# Fitting an antibody Fv to ferrous iron transport protein A

The site on ferrous iron transport protein A, from Bacillota, poses a problem of mixed chemistry. Its strands and loops present arginines and glutamates alongside amides, valines and a tryptophan. A binder has to cover the nonpolar patches without stranding the charged groups, which are costly to take out of water.

Target: MTLDLIKRGQCFKINRIDNETVRSQAIRFGIAEGEWLTCEEVVPAGPIVIRKNRQQIAMGRQLAKEISISLN

Starting Fv: VH: QVQLVQSGAEVKKPGASVKVSCKASGYNFIFDYIHWVRQAPGQGLEWMGETLVIDGDTTYNEKFKGKATMTRDTSTSTAYMELSSLRSEDTAVYYCTISKDFDLLLAYWGQGTLVTVSS VL: DIVMTQTPLSLSVTPGQPASISCRSSQSLVDILGKNKLEWYLQKPGQSPKLLIYKASNRASGVPDRFSGSGSGTDFTLKISRVEAEDVGVYYCFQNYQDPVTFGQGTKLEIK

Co-folded model of the target and the binder:
Amino acid sequence: MTLDLIKRGQCFKINRIDNETVRSQAIRFGIAEGEWLTCEEVVPAGPIVIRKNRQQIAMGRQLAKEISISLN
Amino acid sequence: QVQLVQSGAEVKKPGASVKVSCKASGYNFIFDYIHWVRQAPGQGLEWMGETLVIDGDTTYNEKFKGKATMTRDTSTSTAYMELSSLRSEDTAVYYCTISKDFDLLLAYWGQGTLVTVSS
Amino acid sequence: DIVMTQTPLSLSVTPGQPASISCRSSQSLVDILGKNKLEWYLQKPGQSPKLLIYKASNRASGVPDRFSGSGSGTDFTLKISRVEAEDVGVYYCFQNYQDPVTFGQGTKLEIK
């Protein structure tokens, strides 16, 4: 599934980011393939807030659609 | 019921090492953080660091880098903290505590392990 | 590191009277969602710490309603409306905003 479908409170793993530009942007946020993160909030009509440790990252829905994840 | 049971009290000489264990039971903690908190006699609480259980990613308080090594064994639901090159000022009660990845709150605490370093 | 400063460091209260503990952080604890990452813990004599308050004002499960938290940014207060004998212990504020996460010095509450 893609990150734009994540729900508040779900822990997820980044599977792959096929688009090279998107992958470069994700790395600048400190996220990479194989990392486990948590969805802290899904702002209505707004960004998805994900977290690694205490580092919060607000991500737009368009970018999130291009990030493949697995839940668990 | 979530329970954290720590290993028993230790008495060590300066220069030795000690490894404190913290066994979790009552649920699957793989998505949780395990923290270690120190309390020297008559003193306040001091956060030492944390480990995300699922990938072992560990963040140390800089004060304890090189002193403490934090590990976990997911197959036994046990976290470990090893203190090296012990000095008398390392005498303290060491707590493990677990926070859930969702809220990061220190909701579950072990009973504490007294480590005494005496020359 | 974020320094957490509690006042007073010791408090002696007649049973049934209110108590108030102040906590100040060296920088704002407001996250990108507008939440104050400030918690209060109580360590009763001979026990492990227990969570009382999170996000400055939310009581943890099982915490009596005589405990309340308030404040925002850098200034926070824990209030006990009517102190009871079981409230004896050391109260710590804790910032959960930035590594290394840090406790205040503690406030020892005693019954007069």
């Amino acid at each position: 599934m893609t990150l734009d479908l994540i729900k508040r409170g779900q822990c997820f793993k980044i599977n792959r980011i096929d688009n090279e530009t998107v992958r470069s942007q994700a790395i600048r946020f400190g996220i990479a393939e194989g990392e486990w993160l948590t969805c802290e909030e899904v702002v209505p009509a707004g960004p998805i807030v994900i977290r690694k440790n205490r580092q919060q990252i607000a991500m737009g829905r368009q970018l999130a659609k291009e990030i493949s994840i697995s839940l668990n | 019921q979530v329970q954290l049971v720590q290993s028993g009290a230790e008495v060590k000489k300066p220069g030795a090492s000690v490894k404190v264990s913290c066994k979790a039971s009552g649920y699957n903690f793989i998505f949780d953080y395990i923290h270690w908190v120190r309390q020297a006699p008559g003193q306040g609480l001091e956060w030492m660091g944390e480990t995300l259980v699922i990938d072992g990613d560990t963040t140390y308080n800089e004060k304890f880098k090189g002193k403490a090594t934090m590990t976990r064994d997911t197959s036994t639901s046990t976290a470990y903290m090893e203190l090296s090159s012990l000095r008398s000022e390392d005498t303290a009660v060491y707590y493990c505590t677990i926070s859930k990845d969702f809220d990061l709150l220190l909701a579950y605490w072990g009973q504490g392990t007294l480590v005494t370093v005496s020359s | 590191d974020i320094v957490m400063t509690q006042t007073p460091l010791s408090l002696s209260v007649t049973p049934g009277q209110p108590a108030s503990i102040s906590c100040r952080s060296s920088q704002s604890l407001v996250d990108i969602l507008g939440k104050n990452k400030l918690e209060w813990y109580l360590q009763k004599p001979g026990q492990s710490p227990k969570l009382l308050i999170y996000k400055a004002s939310n009581r943890a499960s099982g915490v009596p309603d005589r405990f309340s938290g308030s404040g925002s940014g850098t200034d926070f207060t824990l209030k006990i409306s009517r102190v009871e004998a079981e409230d004896v212990g050391v109260y710590y504020c804790f910032q959960n905003y930035q590594d290394p996460v840090t406790f205040g010095q503690g406030t020892k509450l005693e019954i007069k």

Every structure here, and every gain, loss or lack of change, is an estimate from computation, not a measurement. Residues are numbered sequentially along each chain, not by an antibody convention. Each variant makes one swap in the working design, the best one up to that point, and is compared with it.

## 1. Heavy F102G

Heavy F102, in CDR-H3, lies against target R8 and G9 and makes a backbone hydrogen bond to target R51. Swapping it for glycine leaves predicted affinity essentially unchanged. The glycine only grazes R51, so the ring's contacts seem to be worth little on balance. The phenylalanine stays for now.

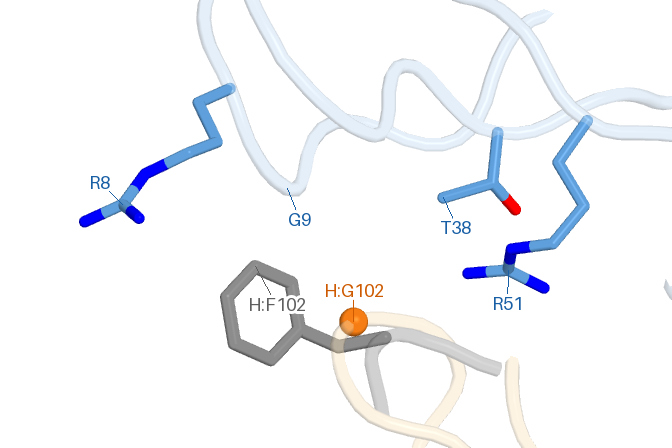
Heavy F102G near target R8, G9, T38 and R51, with the old side chain in gray, the new one in orange and target residues in blue. Dashes in these pictures mark polar contacts in a single prediction; only those that persist from model to model count as bonds in the text.

## 2. Light K35R

Light K35, in CDR-L1, has no lasting contact with the target. With arginine here, the variant is predicted to bind about as well as before, and the swap is not kept. The arginine reaches target E40 and forms a salt bridge. That glutamate already pairs with light K37, so another positive partner may add little.

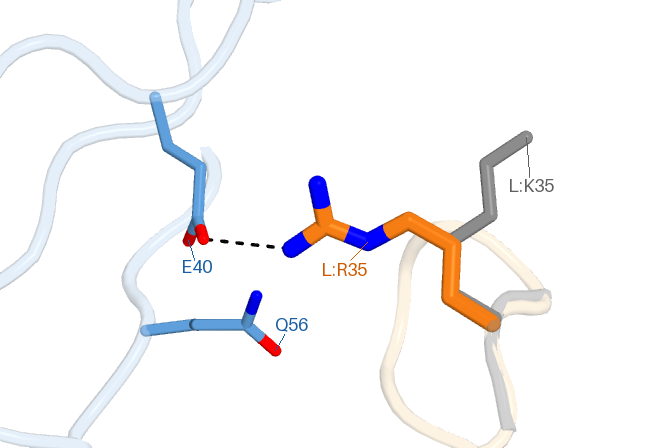
Light K35R with target E40 and Q56.

## 3. Heavy I54F

Heavy I54, in CDR-H2, rests on target W36. The swap to phenylalanine is computed to be neutral, so isoleucine remains. The new ring also meets W36, but heavy D55 loses its salt bridge to target K52 and heavy T59 its hydrogen bond to target N53. Any benefit of aromatic contact may be offset by these losses.

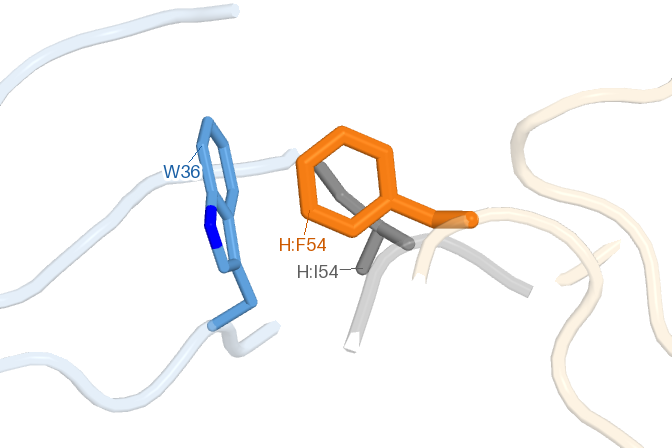
Heavy I54F beside target W36.

## 4. Light D31S

Light D31, in CDR-L1, lies against target Q56 and hydrogen-bonds to it, while sitting near the like charge of target E40. Serine in its place causes a large decrease in predicted affinity and is rejected. The variant cannot be placed reliably on the target, so its contacts offer no explanation. Perhaps the aspartate's hold on Q56, or its support of the loop, outweighs the repulsion.

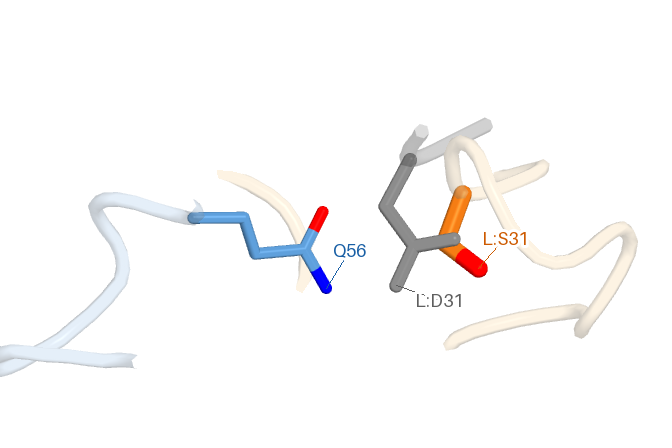
Light D31S beside target Q56.

## 5. Light D99W

Light D99, in CDR-L3, forms a salt bridge with target R54. When it becomes tryptophan, the modelled interface deteriorates, and the aspartate is retained. The indole lies against target N53 and R54, as heavy L104 now does too, but the salt bridge and the heavy T59 hydrogen bond to N53 are gone. Extra surface contact is probably a poor trade for these polar interactions.

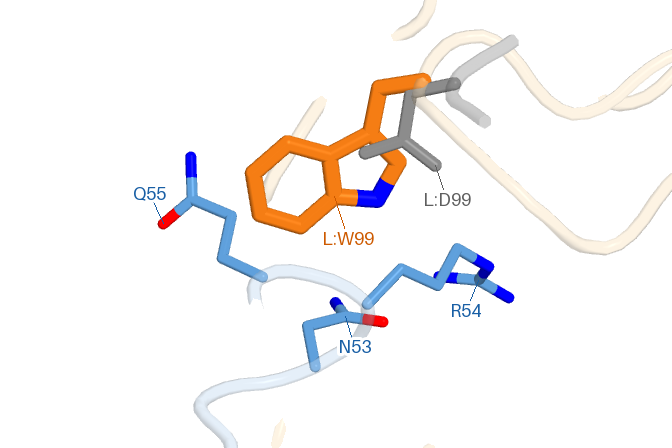
Light D99W with target N53, R54 and Q55.

## 6. Heavy F31W

Heavy F31, in CDR-H1, touches target C11, W36 and N72. Enlarging it to tryptophan makes no real difference to predicted affinity, and the working design stands. The indole keeps W36 and N72, heavy D101 takes over the C11 contact, and heavy T59 loses its bond to target N53. The larger ring appears only to redistribute contacts.

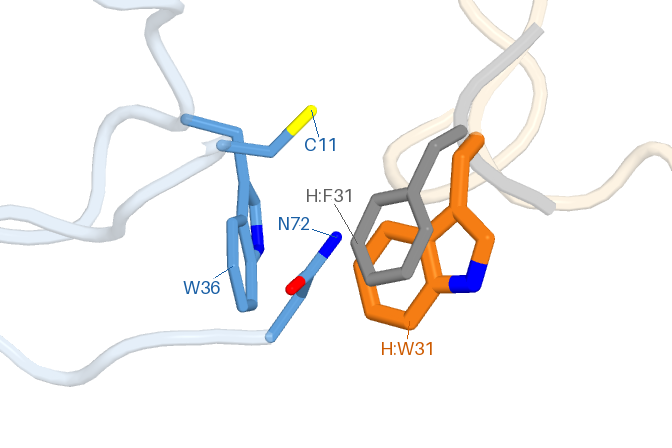
Heavy F31W among target C11, W36 and N72.

## 7. Heavy D55L

Heavy D55, in CDR-H2, makes a salt bridge with target K52. The leucine variant is predicted to bind worse and is dropped. It has no trustworthy bound arrangement to inspect. Leucine cannot pair with a lysine, but it may also suit this loop poorly, and the variant does not separate those possibilities.

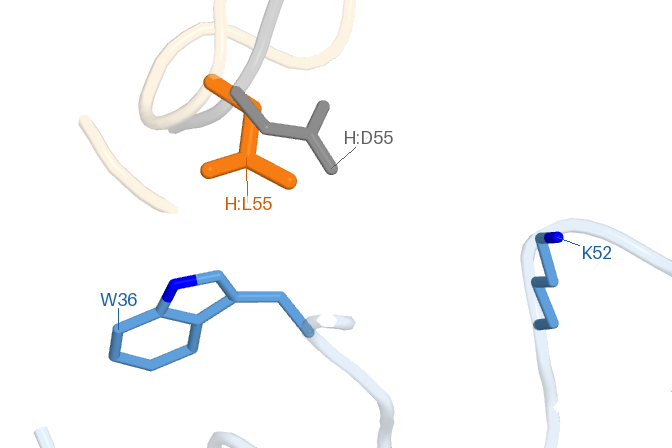
Heavy D55L with target W36 and K52.

## 8. Light I32N

Light I32, in CDR-L1, leans on target Q56 and hydrogen-bonds to it through the backbone. With asparagine, the modelled interface holds about level, and the swap is set aside.

Of the old contacts, the backbone bond alone survives. Elsewhere, heavy F102 gains contact with target T38 and E40, and heavy D103 pairs with target R8. Heavy D101 loses its hydrogen bonds to target T38 and R51, and heavy D55 its bridge to target K52. These gains and losses plausibly cancel.

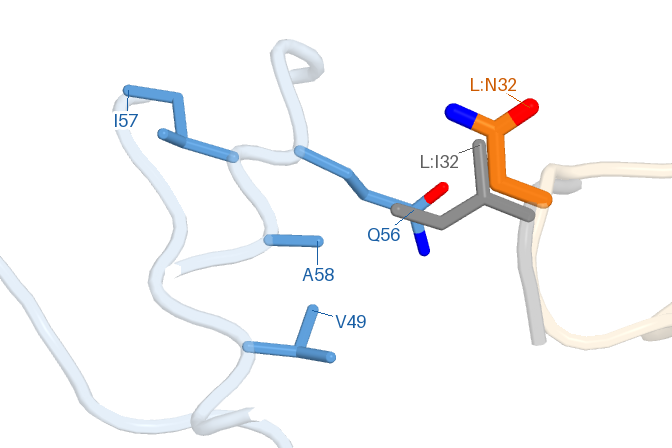
Light I32N with target V49, Q56, I57 and A58.

## 9. Light V101P

Light V101, in CDR-L3, sits against target R54. Changing it to proline increases predicted affinity, and this variant becomes the working design. Proline keeps the R54 contact, while light I32 now reaches target V49. Because proline restricts the backbone, it may hold CDR-L3 in a shape that suits the arginine and seat the light chain more closely.

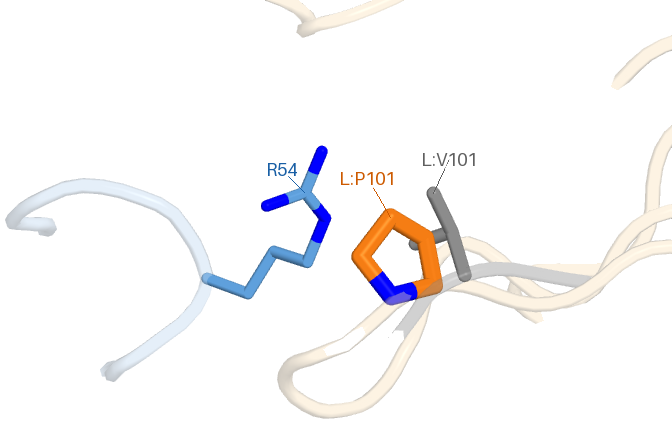
Light V101P beside target R54.

## 10. Heavy F102G

This swap returns, now alongside light P101. In this setting, heavy F102 engages the target only through its backbone hydrogen bond to R51. The modelled interface improves with glycine, which is carried forward.

The backbone bond persists, and light L33 loses contact with target E40. The contacts do not clearly explain the gain, though removing an idle ring may let CDR-H3 settle more easily. The same swap was neutral in variant 1, so its value appears to depend on the rest of the binder.

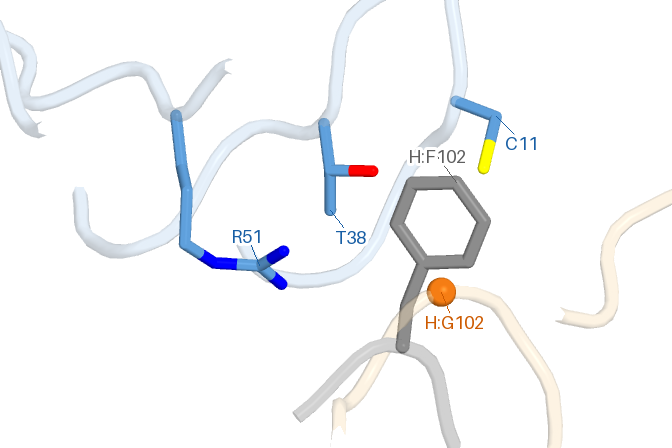
Heavy F102G with target C11, T38 and R51.

## 11. Heavy D55P

In the working design, heavy D55 now lies against target W36 and no longer bridges to target K52. The swap to proline is computed to be favorable and is adopted.

Proline stays on W36. Heavy I54 gains target N72, and light I32 extends to target I57 and A58, while heavy F31 leaves W36 and heavy E50 loses a hydrogen bond to target N53. A compact, uncharged ring probably suits the indole better than a carboxylate does, and it may also steady CDR-H2.

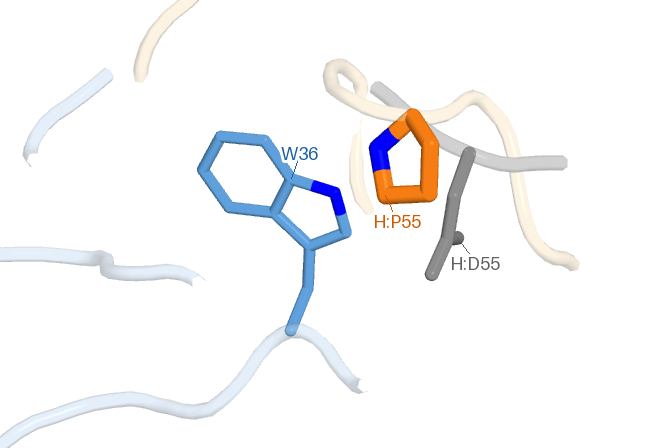
Heavy D55P beside target W36.

## 12. Heavy P55L

The newly placed heavy P55, in contact with target W36, is swapped for leucine. The variant is predicted to bind far worse, so proline stays.

Leucine still touches W36, heavy F31 returns to it, and heavy Y33 lies against target N53. However, heavy I54 loses target N72, light I32 loses target I57, and light K55 comes near the like charge of target R8. Leucine has now fared worse than both aspartate and proline, which suggests that compactness or backbone shape matters more here than hydrophobicity alone.

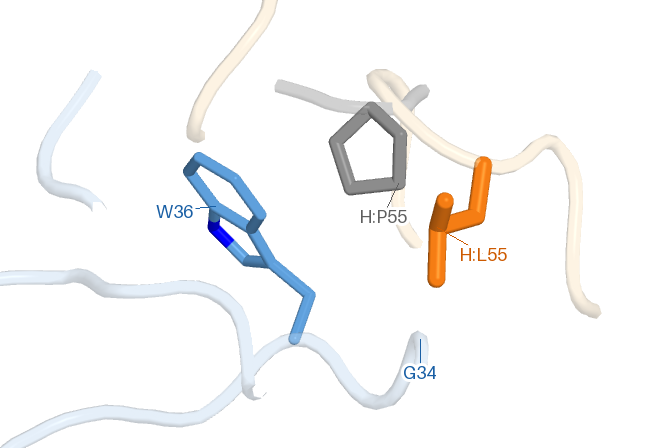
Heavy P55L with target G34 and W36.

## 13. Heavy I30T

Heavy I30, in CDR-H1, just brushes target N72. Predicted affinity is about the same with threonine, which is not adopted. The threonine makes no persistent target contact, so this position seems peripheral to the interface.

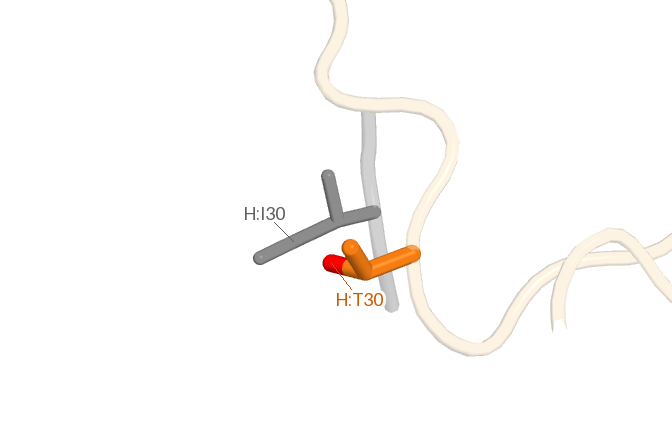
Heavy I30T, with no target residue near enough to be drawn.

## 14. Heavy H35Y

Heavy H35, in CDR-H1, has only marginal contact with target R54. On swapping it for tyrosine, the modelled interface deteriorates sharply, and histidine is kept.

The tyrosine is equally marginal at R54. Heavy L104 loses that arginine, heavy T59 its bond to target N53, and heavy I54 its contact with target N72, while light K55 approaches target R8. This position usually lies near the junction of the heavy and light domains, where a larger ring could displace the surrounding loops.

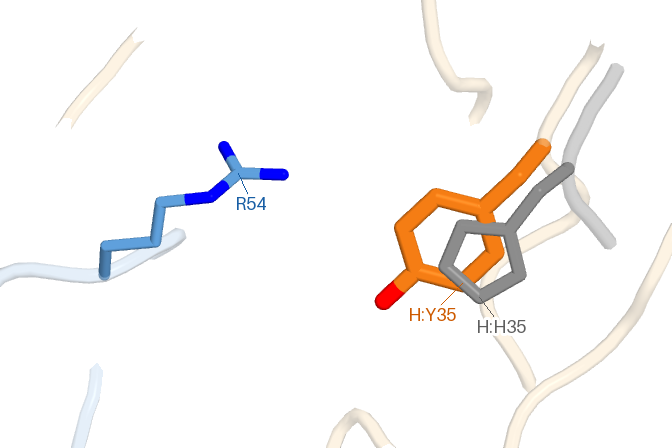
Heavy H35Y near target R54.

## 15. Light Q98I

Light Q98, in CDR-L3, likewise only skims target R54. The isoleucine swap is computed to be strongly unfavorable and is discarded. Its own contact is just as faint, but heavy I54 loses target N72, heavy T59 its bond to target N53, and light I32 its contact with target I57. The effect is probably indirect, with a β-branched side chain altering the loop and the way the Fv sits.

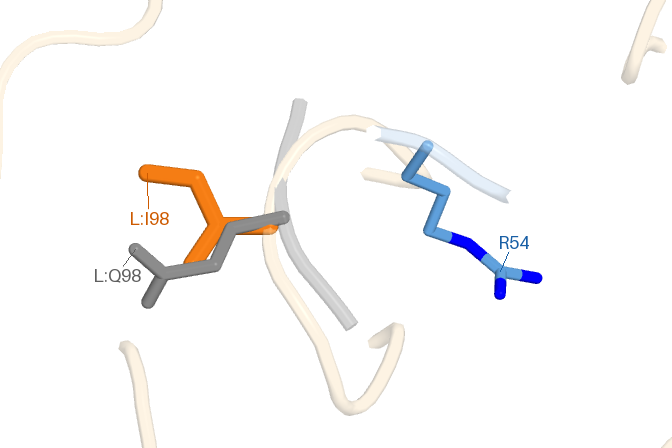
Light Q98I near target R54.

## 16. Heavy D103Y

Heavy D103, in CDR-H3, makes glancing contact with target R51. Predicted affinity decreases with tyrosine, leaving the working design as it is. The ring lies against target R8, and heavy Y33 and E50 gain hydrogen bonds to target N53, but heavy I54 loses target N72. Removing a negative charge near these arginines may cost more than the new contacts return.

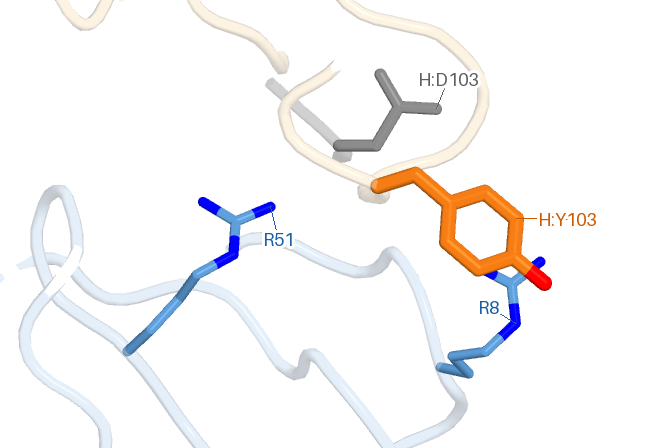
Heavy D103Y with target R8 and R51.

## 17. Heavy D101N

Heavy D101, in CDR-H3, is by now only in fleeting contact with target G9. The asparagine variant is predicted to bind much as the working design does and is not taken up. The amide is just as loosely engaged, so the charge here appears to matter little.

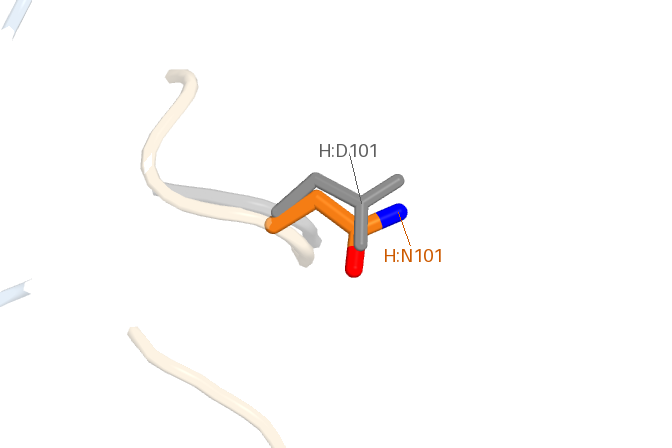
Heavy D101N, shown without target residues because none is close enough.

## 18. Light L33R

Light L33, in CDR-L1, lies across target E41 and V49. Swapping in arginine is computed to be very unfavorable, so leucine remains. The arginine keeps both contacts and adds salt bridges to target E40 and E41, so the contacts alone do not explain the result. The cost of taking its charge out of water beside V49 may exceed what those pairs repay.

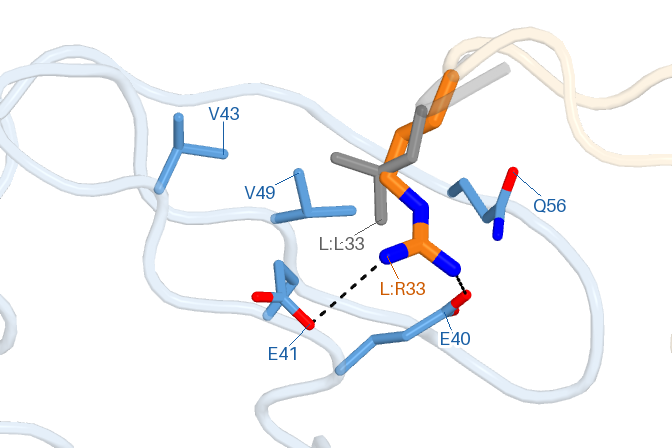
Light L33R with target E40, E41, V43, V49 and Q56.

## The resulting design

The best design carries light V101P, heavy F102G and heavy D55P. It is predicted to bind far better than the starting Fv, although confidence in its modelled interface is only moderate.

Final Fv: VH: QVQLVQSGAEVKKPGASVKVSCKASGYNFIFDYIHWVRQAPGQGLEWMGETLVIPGDTTYNEKFKGKATMTRDTSTSTAYMELSSLRSEDTAVYYCTISKDGDLLLAYWGQGTLVTVSS VL: DIVMTQTPLSLSVTPGQPASISCRSSQSLVDILGKNKLEWYLQKPGQSPKLLIYKASNRASGVPDRFSGSGSGTDFTLKISRVEAEDVGVYYCFQNYQDPPTFGQGTKLEIK

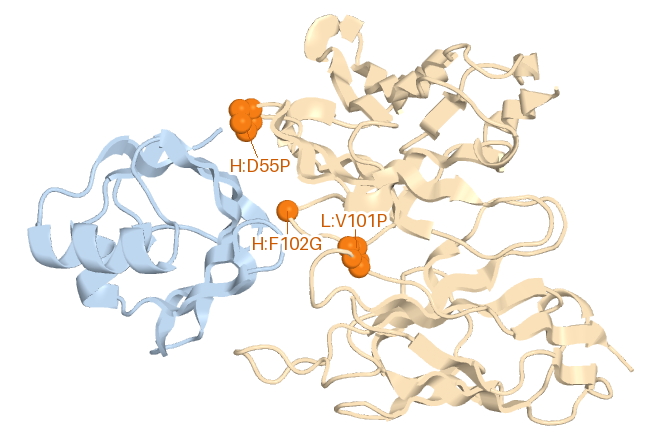
The whole final complex, with the target in pale blue, the binder in pale orange and the side chains that differ from the start as orange spheres.

## What the predictions favor at this site

Target R54 is the main polar anchor. Heavy E50 and light D99 supply carboxylates, light N96 adds a hydrogen bond, and heavy L104 and light P101 provide nonpolar cover. Nearby, heavy T59 hydrogen-bonds to target N53, and heavy Y33 to target T38 and R51. Several of these positions were never varied, so their roles rest on the model alone. Heavy 102 reaches R51 through its backbone, and glycine is favored there once light P101 is present.

Along target V49 and Q56 to A58, the predictions favor aspartate at light 31 and leucine at light 33. Light I32 supplies nonpolar contact and a backbone bond to Q56, though asparagine was tolerated earlier. Light K37 pairs with target E40. At target W36, the favored combination is a hydrophobic residue at heavy 54 and proline at heavy 55.

The predictions argue against leucine at heavy 55, serine at light 31, and aromatics in place of light D99 or heavy D103. They also favor leaving heavy H35 and light Q98 alone, despite their faint target contacts. Neither larger rings near W36 nor extra salt bridges to E40 and E41 bring a predicted gain. The favorable swaps all introduce proline or glycine, which suggests that this target rewards loop shape more than added bulk or charge.